Editing a nanobody against leucyl/phenylalanyl-tRNA--protein transferase

The target was leucyl/phenylalanyl-tRNA--protein transferase from Pseudomonadota, a bacterial enzyme that marks proteins for degradation by adding leucine or phenylalanine to their N-termini. The site spanned strands, helices and loops, mixing aromatic and aliphatic side chains with polar ones.

Target sequence: MIPWLAEHTPFPPVASARQEPNGLLAAGGSLTPERLLSAYRRGIFPWFSPGEPLLWWSPDPRMVLIPGEFKLSGSLAKVLRSSAFELRIDSAFEQVMKECAAPRGDQPGTWISDEMIAAYVELHRLGHAHSIESWQNGKLAGGLYGVAIGRMFYGESMFSRVSNASKIALHHLCQQPYDLIDCQMHTPHLASLGARLLPRDQFIASVSELTRINSTLAP

Starting nanobody sequence: EVQVVESGGGLVQPGGSLRLSCAASGFSLGYYRSRIAWYRQAPGNQHERVAIISVVGFAEYRDSVKGRFTISRDNAKNTGYLQMNSLKSEDTAVYYCATLGLSEEGGGAVELYWGQGTQVTVSS

All structures and binding changes here were computed rather than measured. Residues were numbered sequentially along each chain, without an antibody numbering scheme.

The 124-residue nanobody began with all three binding loops on the target. CDR1 lay against the target's Phe45, Trp47 and Met185, CDR2 met its Leu24, Leu55 and Trp57, and CDR3 reached its Arg104, Trp111 and Thr187. A script chose the edits, building each variant on the running best.

The first variant combined Y32F and E60H. In CDR1, Tyr32 nestled among the target's Phe45, Trp47, Trp57 and Met185 and hydrogen-bonded to its Gln184, while Glu60 in CDR2 had no lasting partner. The prediction was that binding went down. The variant could not be placed reliably on the target, so loss of the tyrosine hydroxyl was only a possible cause.

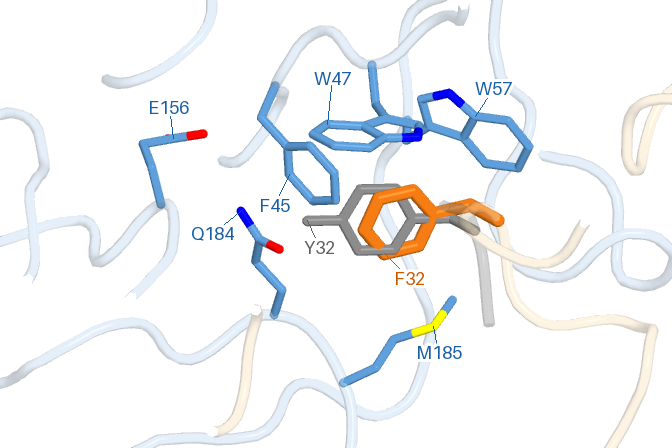
Y32F near target Phe45, Trp47, Trp57 and Gln184, with the old side chain gray, the new one orange and target residues blue. Here and below, any dashes link polar atoms that lie close in one sampled model; the description keeps to bonds found in a majority of the models.

Next came E60K with A109G, in CDR3, where the alanine had grazed target Arg104 and Met158. With this pair, predicted affinity stayed where it was. The new lysine hydrogen-bonded to the backbone of target Pro50, and the glycine made only faint contacts. An exposed hydrogen bond competes with water, which may be why it added little. The starting design stayed.

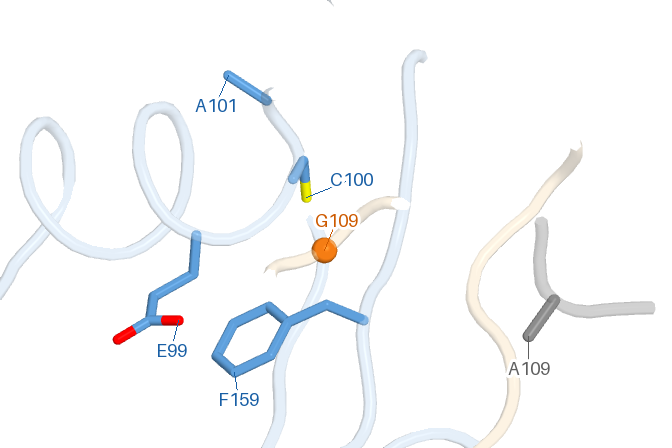
A109G near target Glu99, Cys100 and Phe159, with the old binder overlaid on the new pose.

E60K was then paired with R35L, replacing a CDR1 arginine that rested against target Ser49 and Trp111. Against the running best, this variant won on predicted affinity. Leu35 kept the contact with target Trp111, which binder Ile52 and Leu112 now joined, and binder Ala109 met target Phe159. Binder Lys60 only skimmed the surface. A more hydrophobic setting plausibly suited the tryptophan, though neither edit was tested alone. Both were carried forward.

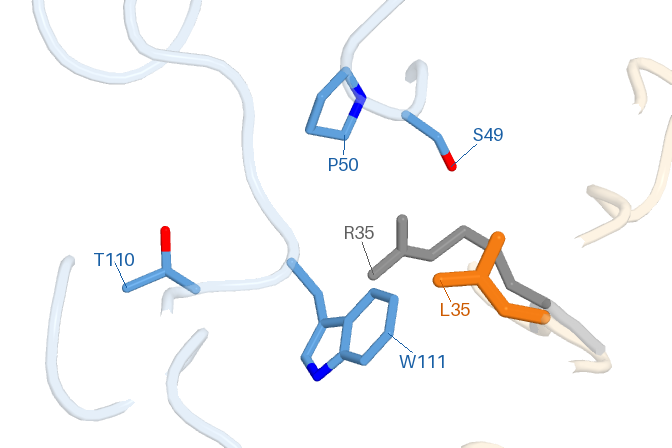
R35L beside target Ser49 and Trp111.

S103G removed a CDR3 serine that hydrogen-bonded to target Arg104. The computed call was that binding was flat. Glycine found no regular partner, and a backbone bond from binder Gly106 to target Ser160 also went. These bonds apparently contributed little on balance, and the edit was not kept.

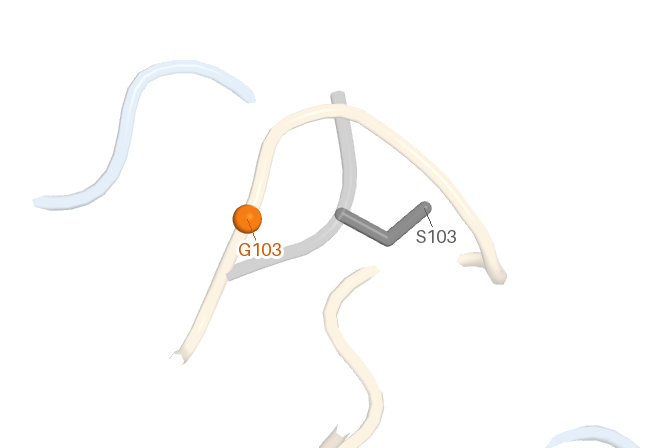
S103G, with the old binder overlaid on the new pose and no target residue near enough to draw.

G108T and L112I came together in CDR3, where Gly108 brushed target Met158 and Leu112 leaned on target Gln107 and Trp111. With these edits, modelled affinity held level. The threonine hydrogen-bonded to the backbone of target Met158 and the isoleucine added target Pro103, but the loop lost bonds to target Ser160 and Ser166. Gains and losses may have cancelled, and the running best stood.

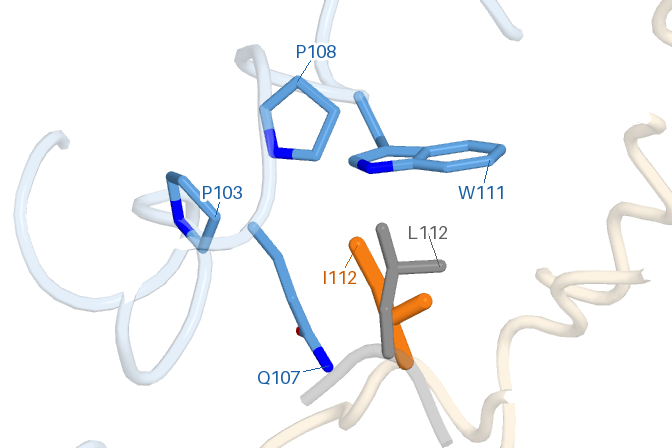
L112I among target Pro103, Gln107 and Trp111.

R33Y replaced a CDR1 arginine that lay against target Trp47 and hydrogen-bonded to target Ser157. Against the running best, the variant lost on predicted affinity. Tyrosine kept the tryptophan contact but not the bond, and CDR3 let go of target Phe159, Ser160 and Ser166. A rigid ring probably could not reproduce the reach of arginine's charged tip.

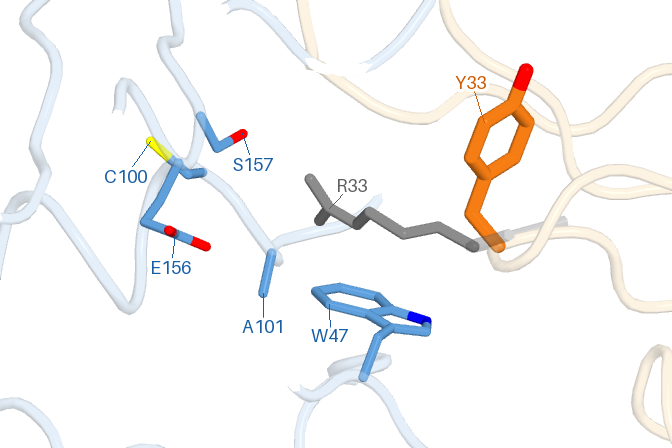
R33Y beside target Trp47, Glu156 and Ser157.

Y32M and R33F changed neighbouring binder residues, the tyrosine in the target's aromatic cluster and the arginine touching its Trp47 and Ser157. The prediction had binding sharply down. No dependable structure emerged, so the loss could not be traced to particular contacts or divided between the edits.

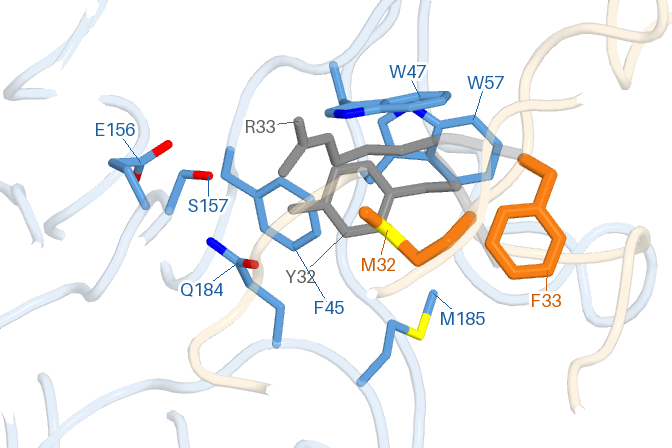
Y32M and R33F with target Phe45, Trp47, Trp57 and Ser157.

L112Y put an aromatic ring where the binder's leucine touched target Gln107 and Trp111. With it, expected affinity remained about the same. The tyrosine met target Pro108 and bonded through its backbone to target Gln107, while binder Leu100 lost target Trp111 and binder Lys60 gained it. This looked like an even trade, and leucine stayed.

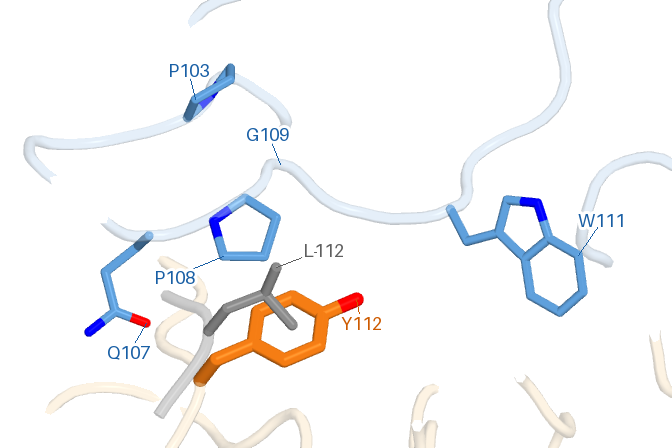
L112Y near target Gln107, Pro108 and Trp111.

V56N altered a CDR2 valine tucked against target Leu24, Leu55 and Trp57. Compared with the running best, it lost heavily on predicted affinity. Its placement was too uncertain to read contacts from, but a polar amide would likely pay to shed water on such a greasy patch.

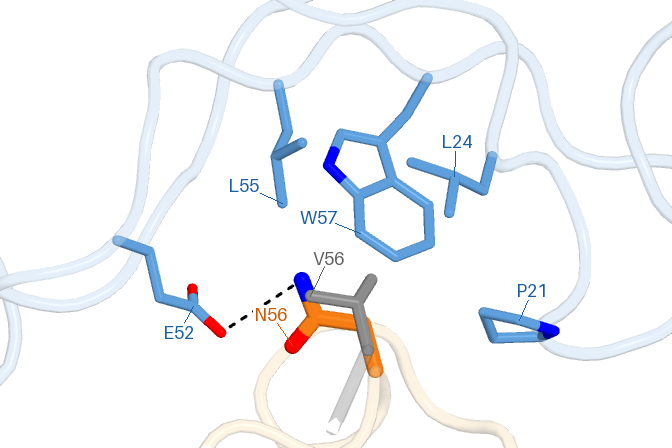
V56N facing target Leu24, Leu55 and Trp57.

I52W in CDR2 arrived with L102P in CDR3. The isoleucine had touched target Trp111, and the leucine target Thr187. The computed call was that binding went up. The new tryptophan settled against target Ser49, and the proline kept target Thr187, now also touched by binder Tyr31. The backbone of binder Glu104 gained a hydrogen bond to target His189. A broader ring or a stiffer loop could have helped, but their effects were not separated. Both edits entered the running best.

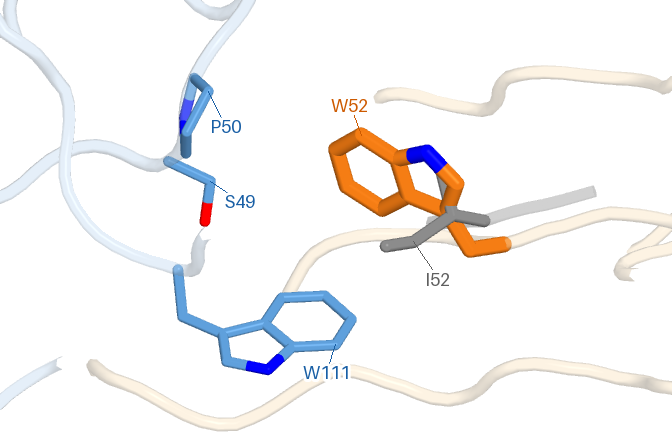
I52W beside target Ser49, Pro50 and Trp111.

R33Y was tried on this new background, where the arginine still engaged target Trp47 and Ser157. With the edit, predicted affinity fell steeply. Tyrosine touched target Trp47 and Met185 but again lacked the hydrogen bond, suggesting that extra nonpolar contact was no substitute for arginine's polar chemistry.

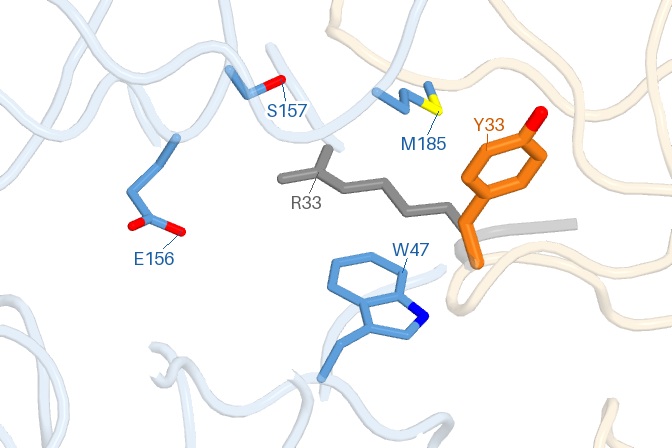
R33Y with target Trp47, Glu156, Ser157 and Met185.

L35F and A109M enlarged two binder residues: Leu35, against target Trp111, and Ala109, which shared a backbone hydrogen bond with target Met158. Against the running best, the pair lost by a wide margin on modelled affinity. Both contacts survived, and the methionine added packing with target Met158, but binder Tyr31 lost target Thr187 and the bond to target His189 disappeared. Extra bulk at either position may have nudged the loops out of place.

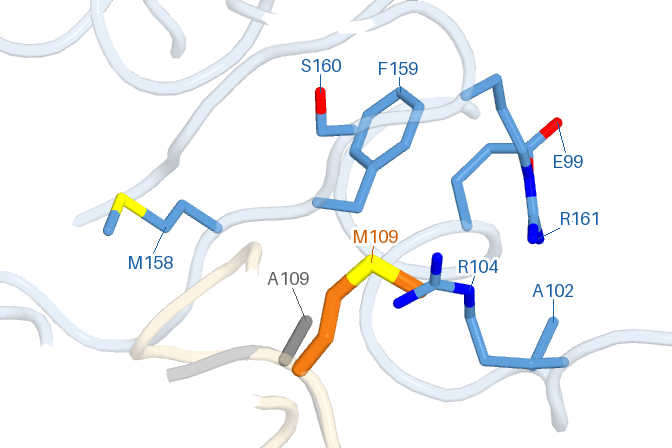
A109M near target Arg104, Met158 and Phe159.

L100N swapped a CDR3 leucine resting on target Trp111 for a similarly sized amide. The forecast was that binding went far down. Asparagine still reached the tryptophan, but binder Arg33 lost its bond to target Ser157 and binder Tyr31 left target Thr187. A polar group was probably a poor cover for the indole ring.

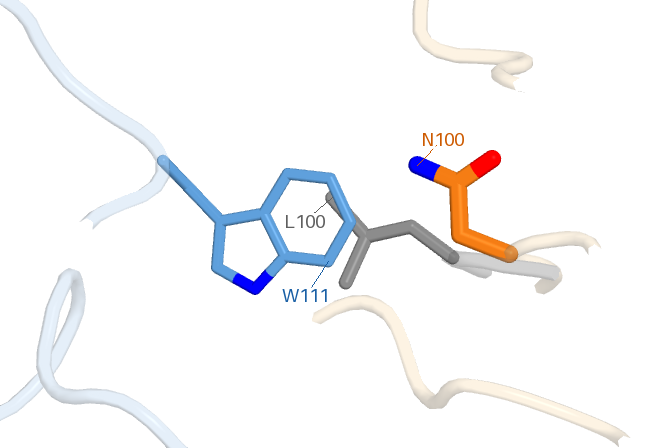
L100N beside target Trp111.

L100H offered target Trp111 a ring in place of the same leucine. With histidine, predicted affinity dropped sharply. The contact persisted, but the same CDR1 interactions vanished, along with the backbone bond to target Met158. The two substitutions suggested that hydrophobic character mattered more here than simply touching.

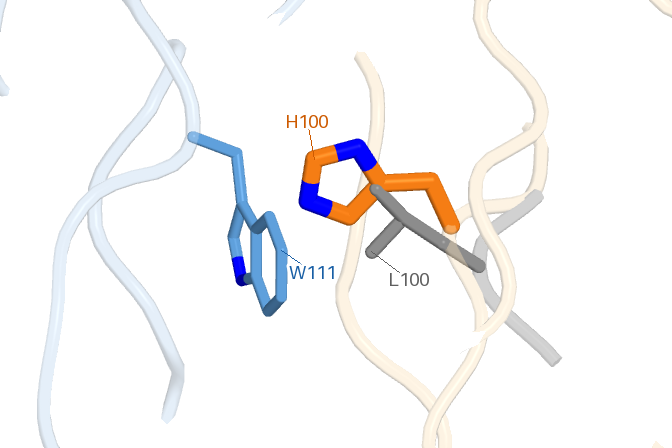
L100H beside target Trp111.

Y32I was combined with G106H. Binder Tyr32 sat in the target's aromatic cluster, while Gly106 in CDR3 lightly met target Ser166 and His189. This variant trailed the running best on computed affinity. Isoleucine kept target Phe45, Trp57 and Met185 but gave up Trp47 and Gln184, and histidine reached target Ser160. The smaller residue at binder position 32 may have underfilled the cluster, although the histidine could also have contributed.

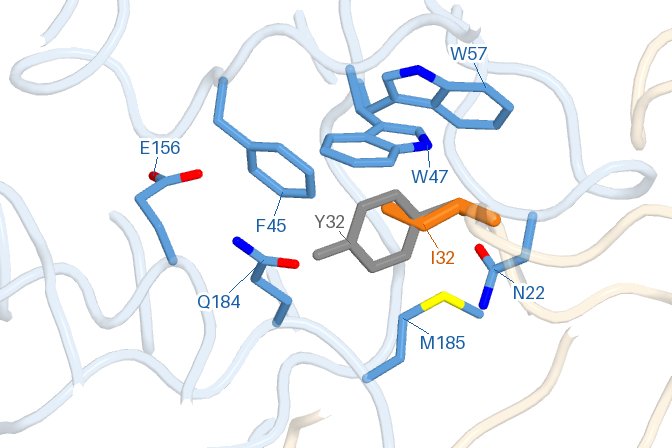
Y32I among target Phe45, Trp47, Trp57 and Met185.

G107F added a side chain to a CDR3 glycine that had only glancing contact with target Met158. The prediction was that binding went up. The phenylalanine lodged among target Leu144, Met158, Leu173, Cys183 and Leu190, alongside the strand from Gly155 to Ser157. It formed a backbone hydrogen bond with target Met158 as binder Ala109 lost its own. Filling a largely hydrophobic pocket was the likely benefit, and the edit was kept.

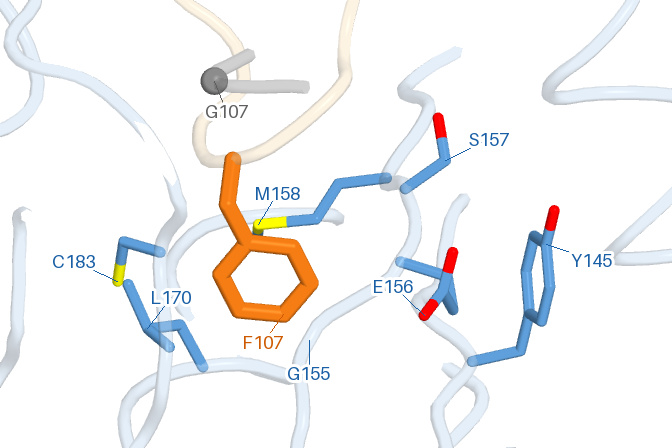
G107F among target Tyr145, Gly155, Met158, Leu170 and Cys183.

L100N was then applied to this design, whose leucine touched target Pro103 as well as Trp111. With the edit, predicted affinity fell. Asparagine retained only the tryptophan, and binder Phe107 slipped away from target Leu173. The position still appeared to prefer a nonpolar side chain, so leucine remained.

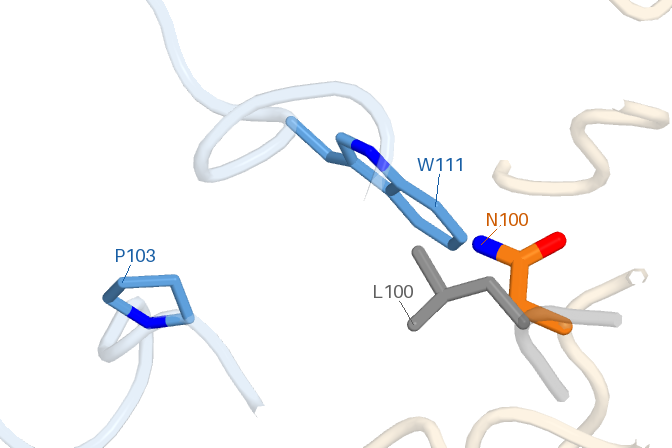
L100N with target Pro103 and Trp111.

The best design overall carried R35L, I52W, E60K, L102P and G107F. It was predicted to bind far better than the start, with a confidently modelled interface.

Final sequence: EVQVVESGGGLVQPGGSLRLSCAASGFSLGYYRSLIAWYRQAPGNQHERVAWISVVGFAKYRDSVKGRFTISRDNAKNTGYLQMNSLKSEDTAVYYCATLGPSEEGFGAVELYWGQGTQVTVSS

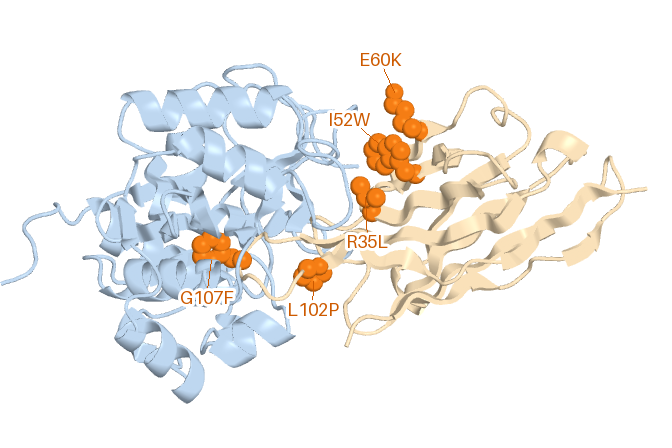
The final complex, with the target pale blue, the binder pale orange and side chains that differ from the start as orange spheres.

For this target, the predictions favored a binder with well-fitted hydrophobic side chains in several places: Phe107 in the pocket lined by target Leu144, Met158 and Leu173, Val56 on the patch around target Leu55, and Leu100 against target Trp111. Single edits supported each. They also favored binder Arg33, which in the final model lay against target Trp47 and formed a salt bridge with target Glu156. Binder Tyr32 in the aromatic cluster, along with Leu35, Trp52 and Pro102, had support only from paired edits, and Lys60 came along without evidence of a benefit of its own.

The predictions argued against polar replacements at binder positions 56 and 100 and an aromatic ring at 33, and more tentatively against replacing Tyr32 or enlarging 35 and 109 together. Positions 103, 108 and 112 tolerated the edits tried without gaining from them. Overall, the models favored filling the hydrophobic pocket and preserving the CDR1 tyrosine and arginine over rearranging surface hydrogen bonds.